The target is a putative OmpA/MotB protein from Betaproteobacteria.

Target sequence: MEPAPAPAPAPAPAPAPAPVPAPVPVSEKVTYSADAFFQFNKAVLQPAGKQSLDDLADKIKAVNLETVISTGYTDSFGSVAYNQKLSLRRAEAVKAYLVSKGIPADKIYIEGKGKTDFRVDPKSCKGTFKKQIECQAPNRRAVVEIVGSRTVTK

Starting binder sequence: GDEEENERKMLASPEFDEWMDTLGDYDEAKEAFYADGKKDPAARRAYRRAYRRVRRAARRVIRKMYPEEDQEAVMAFFDSLL

Computed backbone of the complex, before any changes:
Amino acid sequence: MEPAPAPAPAPAPAPAPAPVPAPVPVSEKVTYSADAFFQFNKAVLQPAGKQSLDDLADKIKAVNLETVISTGYTDSFGSVAYNQKLSLRRAEAVKAYLVSKGIPADKIYIEGKGKTDFRVDPKSCKGTFKKQIECQAPNRRAVVEIVGSRTVTK
Amino acid sequence: GDEEENERKMLASPEFDEWMDTLGDYDEAKEAFYADGKKDPAARRAYRRAYRRVRRAARRVIRKMYPEEDQEAVMAFFDSLL
């Protein structure tokens, strides 16, 4: 009569599950843009343009700002030289406003492209000079582009 | 028609481009005078001179490009752009 076998030893504990990787912060590029429009021959920001730039500045608060590019444009009226200067003044007006909202001046680059990249083809504008000024309103603008990064958890 | 063609010729004319240049000079002179709180007599003289020049350039465009009966109304519109 053989003695009853001893109870089997408790199974070895299961290996610990692999550690779950800690979430790793990574940088993700983000871009934003906004337009500010201007009256004929003027480089003064309008209330709607200021509102668009305020909204843009709010979006910037959520990111690590890298670069702002402010590019001015004009309608078709007047010489290339005239409109080059006007487009620079429009880009500068946007820069000045963004600086007043706390954006670092050394991250804001300006350029003027004069009477180029028309949103409305000037040849499609008909009628009196007054009507053609009204028709080309979308061409009188500064385009603001923001490049930054955002930390996200994976 | 003929009216649309005349407007297109006006907008392409060297007189119109000259007026646009004087309009830019006027804005610069006005801004400089107002930035000093209207206290600098030299800035005031430059502003008044730029005003006379821009209006003279506008009259040259208008006399060349518009019939006499329209010139007063067109000049009022050009003035409204100052």

Every structure and every change in binding described here comes from computation, and none has been measured.

## Asp17, Met20 and Phe77

What happens when the starting binder, our reference, takes Asp17→Ser, Met20→Lys and Phe77→Asp? Asp17 grazes the target's Gly78 and Ser79, Met20 lies against its Phe40, Phe77, Gly78 and Tyr82, and the binder's own Phe77 meets the target's Phe129, Lys130 and Ile133.

The combination is predicted to be severely damaging. No reliable complex emerges, probably because two charges land on largely nonpolar surfaces.

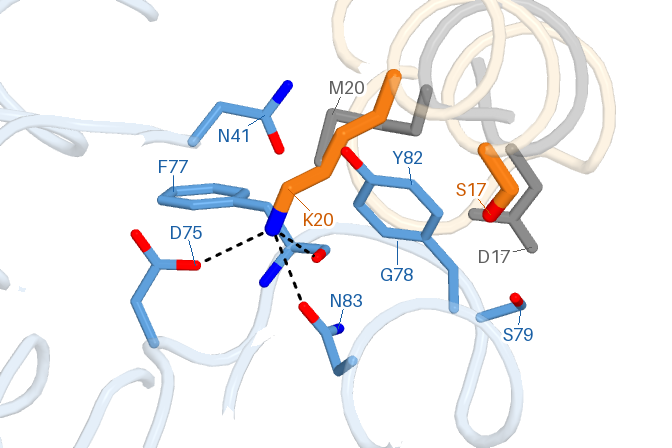
Met20→Lys and Asp17→Ser near the target's Phe77, Gly78, Ser79 and Tyr82, with old side chains gray, new ones orange and target residues blue. Dashes in these pictures mark polar contacts in a single prediction; the discussion ignores those that don't recur across predictions.

## Leu11 and Glu31

How does a mutant with Leu11→Asn and Glu31→Gln fare? Leu11 rests on the target's Phe77 and Phe129, while Glu31 has no lasting partner.

It is predicted to be very damaging. Asn11 still touches the target's Phe77 and hydrogen-bonds to the backbone of Ser76 and Gly78, but both it and the binder's Leu81 lose Phe129. In this setting, the new bonds may not repay the lost packing.

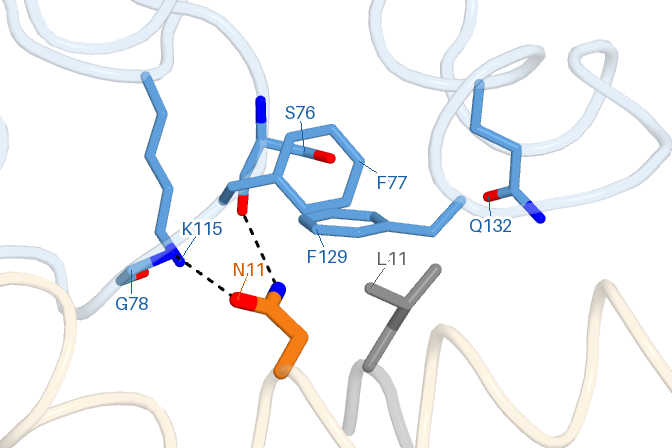
Leu11→Asn beside the target's Ser76, Phe77, Gly78 and Phe129.

## Phe16 and Met20

What about Phe16→His with Met20→Lys? Phe16 touches the target's Phe77 and Phe129, and Met20 covers the patch from Phe40 to Tyr82.

Heavy damage is predicted, and the binder finds no dependable placement. Histidine keeps a ring and lysine a long chain, but both may be too polar for these aromatic neighbors.

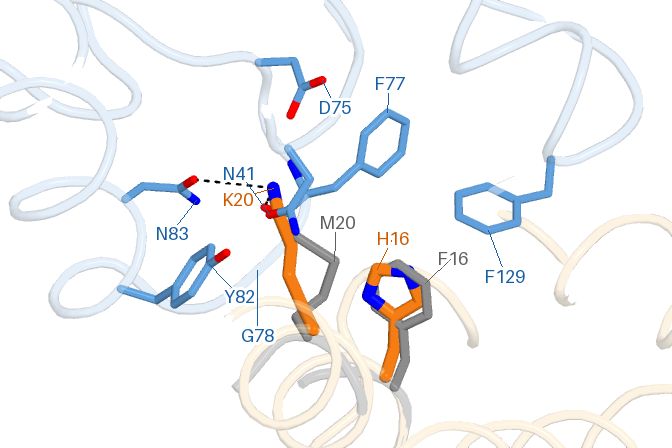
Met20→Lys and Phe16→His near the target's Phe77, Tyr82 and Phe129.

## Leu11, Gly24 and Phe78

Suppose three side chains grow, through Leu11→Arg, Gly24→Gln and Phe78→Trp? Leu11 and Phe78 both contact the target's Phe129, Leu11 also reaches its Phe77, and Gly24 just brushes Tyr82.

This mutant is predicted to be strongly damaging. Its docking is uncertain, so crowding and a buried charge are only possible explanations.

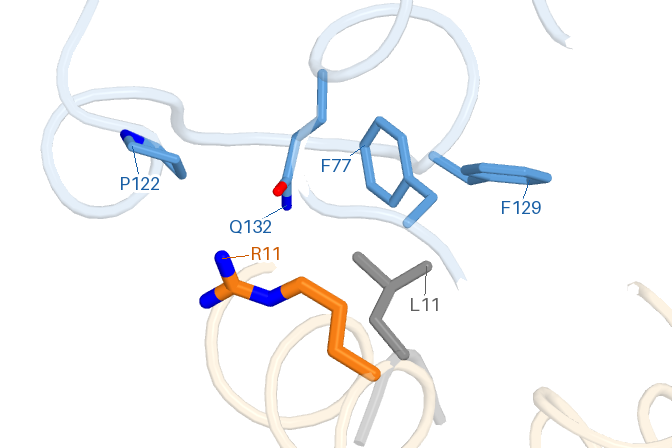
Leu11→Arg, overlaid on the reference pose, near the target's Phe77, Phe129 and Gln132.

## Glu4, Leu11 and Asp27

What follows from Glu4→Leu, Leu11→Ile and Asp27→Tyr? Glu4 leans on the target's Lys126, and Leu11 on its Phe77 and Phe129. Asp27 hydrogen-bonds to the target's Asn41 and forms a salt bridge with Lys42.

The set is predicted to be damaging. Leu4 shifts to Gly127, Ile11 keeps only Phe77, and Tyr27 merely rests against its former partners. The binder's Leu81 also loses Phe129, and its Leu82 a backbone hydrogen bond to Lys42. The polar and nonpolar losses could both contribute.

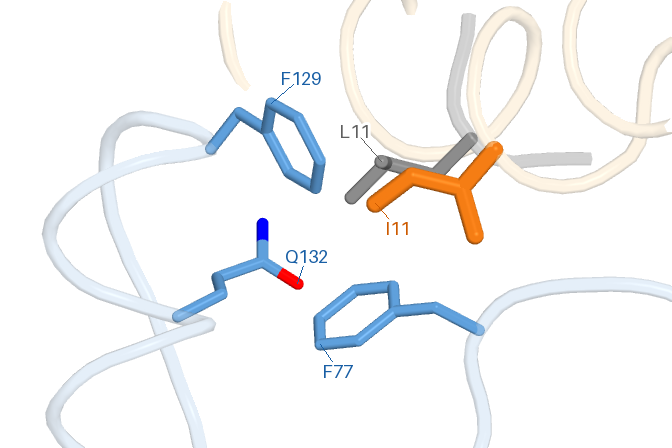
Leu11→Ile beside the target's Phe77, Phe129 and Gln132.

## Leu11 and Ala43

What if Leu11→Asn comes with Ala43→Leu? Leu11 spans the target's Phe77 and Phe129, whereas the binder's Ala43 makes no stable contact.

The pair is predicted to be highly damaging. Asn11 again bonds to the target's backbone, and the binder's Glu7, Met20 and Asp27 gain contacts. However, Asn11 and Leu81 lose the target's Phe129, and Glu7 and Leu82 lose hydrogen bonds. A weaker hold around Phe129 is a plausible cause.

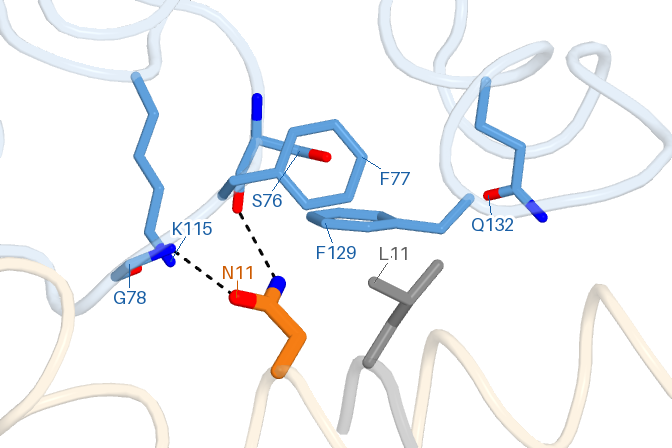
Leu11→Asn among the target's Ser76, Phe77, Gly78 and Phe129.

## Glu7, Leu23 and Phe78

How do Glu7→Pro, Leu23→Asn and Phe78→His act together? Glu7 touches the target's Thr128 and Phe129, bonding to the latter's backbone. Leu23 sits on the target's Phe40 and Asn41, and the binder's Phe78 on Phe129.

They are predicted to be severely damaging, leaving no credible bound arrangement. Proline may distort the first helix, while the other substitutions bring polar groups up against aromatic rings.

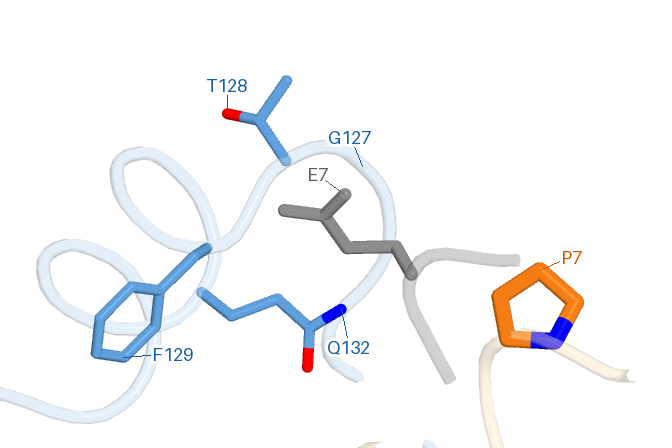
Glu7→Pro, overlaid on the reference pose, near the target's Thr128, Phe129 and Gln132.

## Glu4, Asp27 and Val74

What do Glu4→Asp, Asp27→Glu and Val74→Gln do? Glu4 contacts the target's Lys126, Asp27 engages its Asn41 and Lys42, and Val74 has no regular partner.

These substitutions are predicted to be tolerated, with little net change. Asp4 adds a hydrogen bond to the backbone of the target's Gly127. Glu27 keeps the salt bridge but loses Asn41, and the binder's Lys30 approaches the like-charged Lys42. Gains and losses may cancel, so the reference stays.

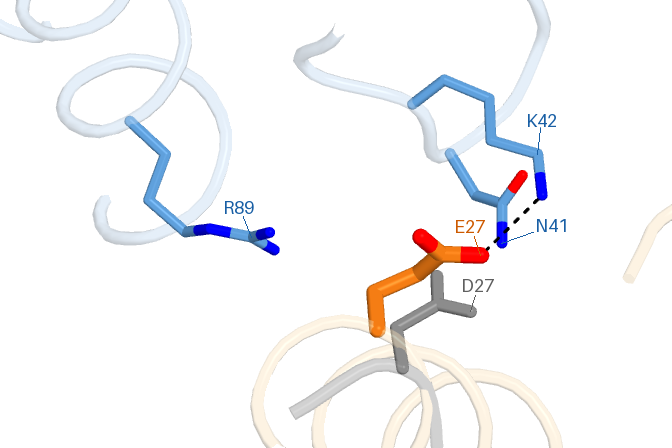
Asp27→Glu near the target's Asn41, Lys42 and Arg89.

## Glu4, Phe16 and Asp27

Where do Glu4→Leu, Phe16→Ile and Asp27→Val lead? The two acids contact the target's Lys126 and Lys42 respectively, and Phe16 meets its Phe77 and Phe129.

The predicted effect is very damaging, and the complex cannot be placed with confidence. Isoleucine may not fill the ring's space, and valine cannot form a salt bridge.

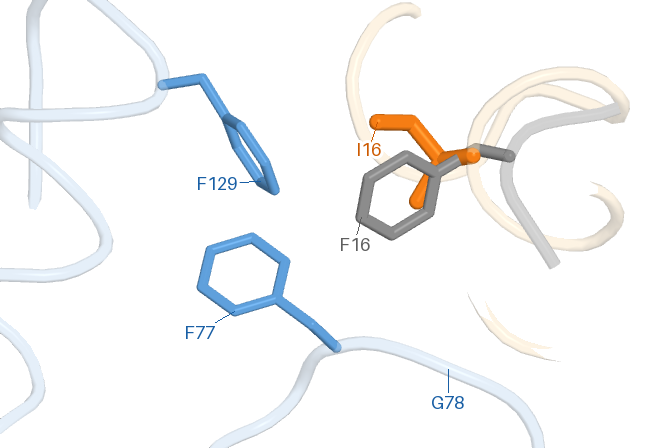
Phe16→Ile beside the target's Phe77, Gly78 and Phe129.

## Glu3 and Glu4

Do Glu3→Asn and Glu4→Asp make a difference? Glu3 has no persistent contact, and Glu4 lies along the target's Lys126.

The mutant is predicted to be tolerated, about level with the reference, which is retained. Asp4 trades Lys126 for a bond to the target's Gly127 backbone, while the binder's Arg8 nears Lys126. Repulsion there may offset the new bond.

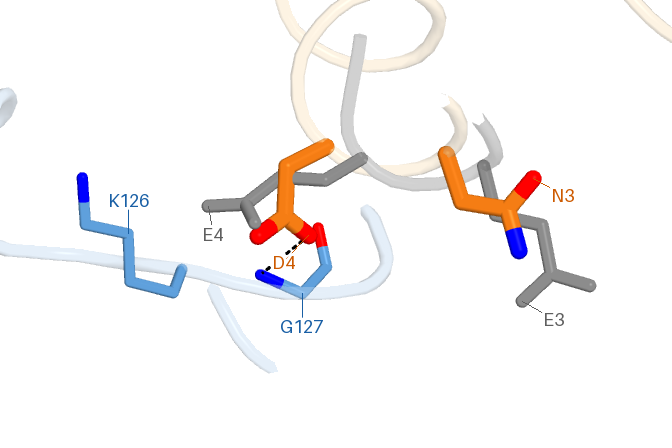
Glu4→Asp and Glu3→Asn beside the target's Lys126 and Gly127.

## Leu23 and Leu81

What comes of Leu23→Asp with Leu81→Lys? Both leucines touch the target's Phe40. Leu23 also meets Asn41, and Leu81 reaches Phe129 and Ile133.

This pairing is predicted to be strongly damaging, with no trustworthy binding geometry. Burying charges against Phe40 probably costs too much, since they must shed water to sit there.

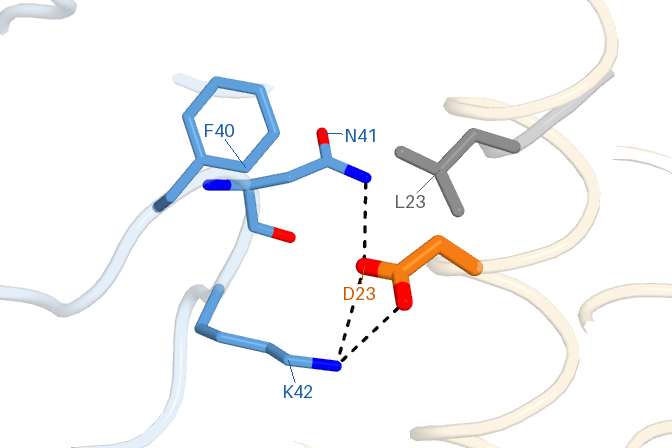
Leu23→Asp near the target's Phe40, Asn41 and Lys42.

## Glu7, Leu11 and Glu28

And Glu7→Val, Leu11→Asn and Glu28→Met? Glu7 contacts the target's Thr128 and Phe129, Leu11 its Phe77 and Phe129, and Glu28 nothing consistently.

The combination is predicted to be advantageous, and it becomes the reference. Val7 nestles against the target's Phe77, Phe129 and Gln132, while Asn11 bonds to the backbone of Ser76 and Gly78. The binder's Met20 gains a backbone bond to Tyr82 and Asp27 packs against Lys42, though Leu81 loses Phe129. Met28 has no steady partner.

Asn11 appeared in two damaging mutants, so context seems to matter. Valine, a helical turn away, may restore the nonpolar cover that Leu11 provided, although no mutant tests it alone.

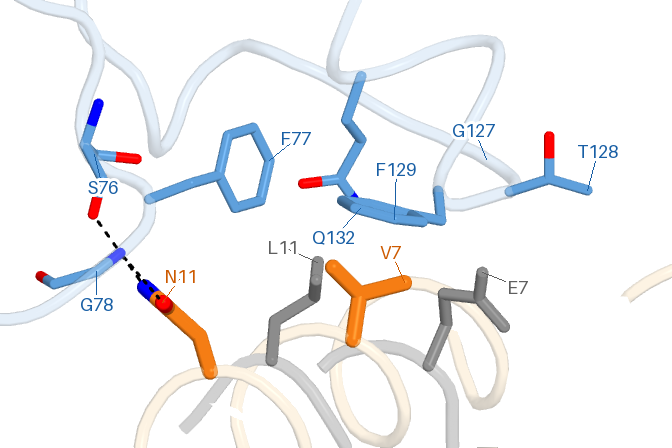
Glu7→Val and Leu11→Asn near the target's Ser76, Phe77, Gly78, Phe129 and Gln132.

## Phe16 and Asp21

How does this reference respond to Phe16→Trp and Asp21→Ala? Phe16 contacts the target's Phe77 and Phe129, and Asp21 only skims Tyr82.

The response is predicted to be highly damaging. Both positions keep their partners, but the binder's Met10 loses Phe129. The larger ring may displace its neighbor, though the contacts hardly explain so large an effect.

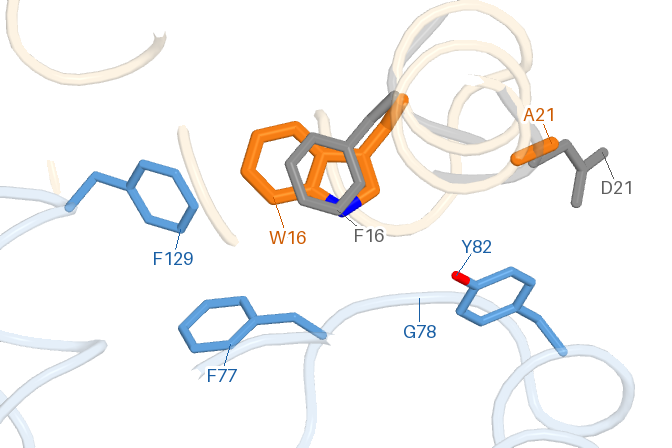
Phe16→Trp and Asp21→Ala near the target's Phe77, Tyr82 and Phe129.

## Arg8 and Met10

What is the effect of Arg8→Glu with Met10→Phe? Arg8 lacks a steady contact, and Met10 rests on the target's Phe129.

Severe damage is predicted. Phe10 still meets Phe129, but the binder's Val7 loses the target's Phe77. A rigid ring may fit less well than flexible methionine, and the charge reversal could also matter.

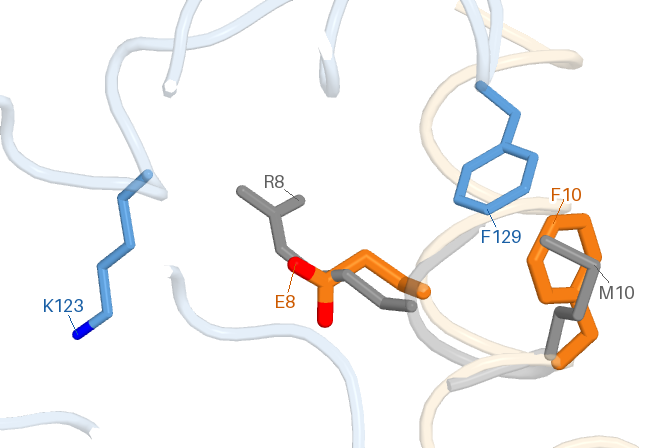
Met10→Phe and Arg8→Glu near the target's Lys123 and Phe129.

## Glu4, Met10 and Leu82

What if Met10→Phe instead accompanies Glu4→Ala and Leu82→Val? Met10 touches the target's Phe129, Glu4 its Lys126, and Leu82 bonds through its backbone to Lys42.

This mutant is predicted to be damaging, though less so than the previous one. All three contacts survive, yet Val7 again loses the target's Phe77. That shared loss suggests Phe10 disturbs the first helix's fit.

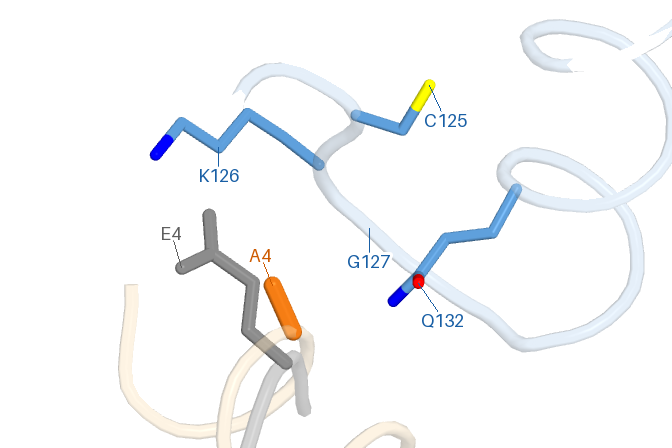
Glu4→Ala near the target's Lys126 and Gly127.

## Phe16 and Phe77

How do Phe16→Val and Phe77→Met in the binder compare with the reference? The first ring meets the target's Phe77 and Phe129, and the second its Phe129, Lys130 and Ile133.

They are predicted to be very damaging. Val16 only grazes Gly78, Met77 loses Ile133, and Asn11 loses its backbone bonds and packing. The binder's Asp17 picks up the target's Ser79, apparently too little compensation. Shape seems to matter here as well as hydrophobicity.

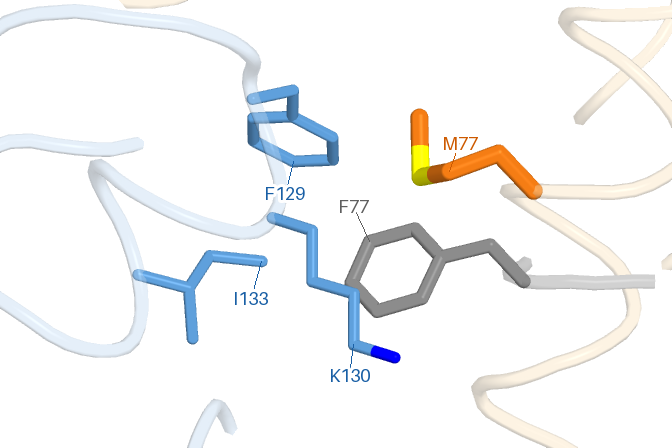
The binder's Phe77→Met beside the target's Phe129, Lys130 and Ile133.

## Glu4, Phe16 and Phe78

What results from Glu4→Asp, Phe16→Asn and Phe78→Met? Glu4 touches the target's Lys126, both rings touch its Phe129, and Phe16 also meets its Phe77.

The trio is predicted to be strongly damaging. Asp4 bonds to Gly127 and Met78 retains Phe129, but Asn16 loses both aromatic partners. The binder's Val7, Leu81 and Leu82 each lose a contact too. Asn16 is the likeliest cause, since every mutant replacing Phe16 fares poorly.

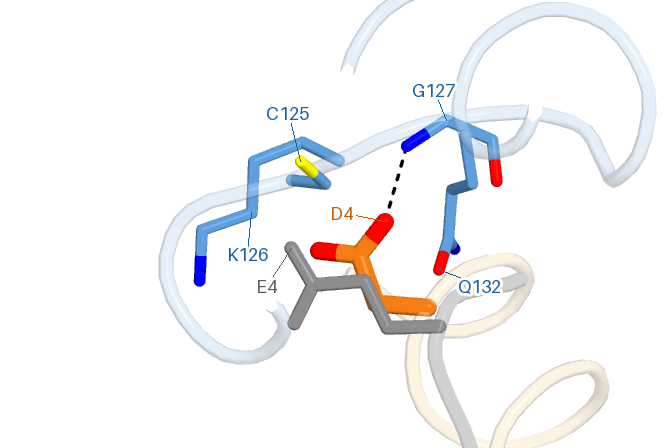
Glu4→Asp near the target's Lys126, Gly127 and Gln132.

## Glu4 and Leu23

What happens with Glu4→Asp and Leu23→Gly? Glu4 lies against the target's Lys126, and Leu23 against its Phe40 and Asn41.

The pair is predicted to be advantageous and is carried forward. Asp4 keeps Lys126 and bonds to the Gly127 backbone, while Gly23 scarcely reaches Asn41. The binder's Met20 now packs against Asn41 and bonds to it through the backbone. Asp27 exchanges its Lys42 salt bridge for a bond to the target's Ala43 backbone.

Removing the side chain may let the second helix settle closer, without the polar group that asparagine or aspartate would bury. The two substitutions' shares remain unresolved.

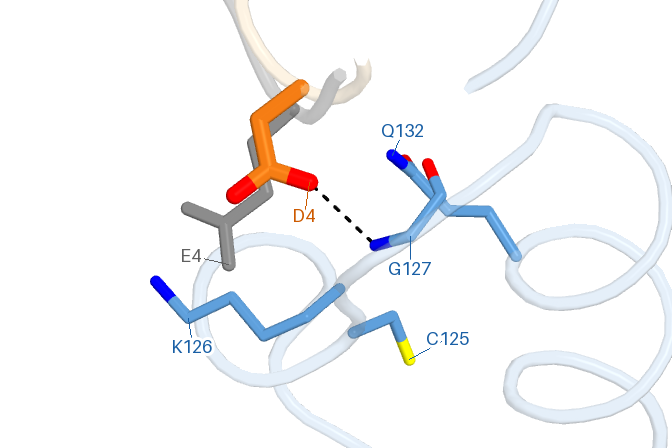
Glu4→Asp beside the target's Cys125, Lys126 and Gly127.

## What the target asks of a binder

This last reference is the best design overall, combining Glu4→Asp, Glu7→Val, Leu11→Asn, Leu23→Gly and Glu28→Met. It is predicted to bind far better than the starting design, with a confidently modelled interface.

Final binder sequence: GDEDENVRKMNASPEFDEWMDTGGDYDMAKEAFYADGKKDPAARRAYRRAYRRVRRAARRVIRKMYPEEDQEAVMAFFDSLL

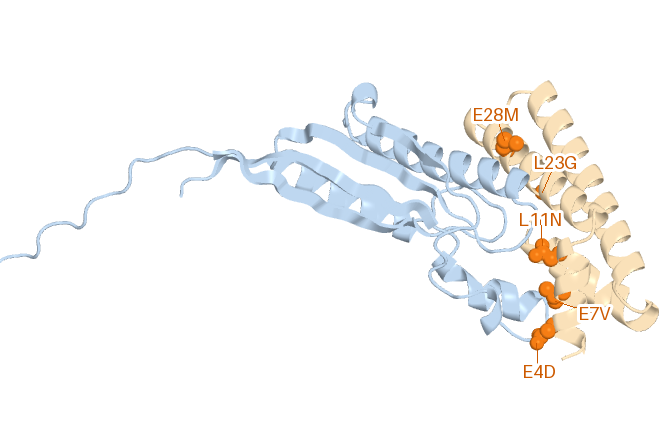
The final complex, with the target pale blue, the binder pale orange and the side chains that differ from the start as orange spheres.

The predictions favor a closely fitted nonpolar core. The binder's Val7, Met10, Phe16, Trp19, Phe77 and Phe78 surround the target's Phe129. Val7 and Phe16 also cover the target's Phe77, while Trp19, Met20 and Leu81 cover Phe40.

Around that core, they favor short polar side chains that reach the target's backbone: Asp4 for Gly127, and Asn11, accompanied by Val7, for Ser76 and Gly78. Glycine suits binder position 23 alongside Asp4. An acid suits position 27, and in the final model Asp27 pairs with the target's Arg89 and Asp21 with Lys85, while Met28 rests on Arg89.

Because substitutions always come in groups, individual verdicts remain inferences. Still, the predictions argue against replacing the binder's Phe16, putting a ring at position 10, removing the acid at 27, or placing charges at 20, 23, 77 and 81.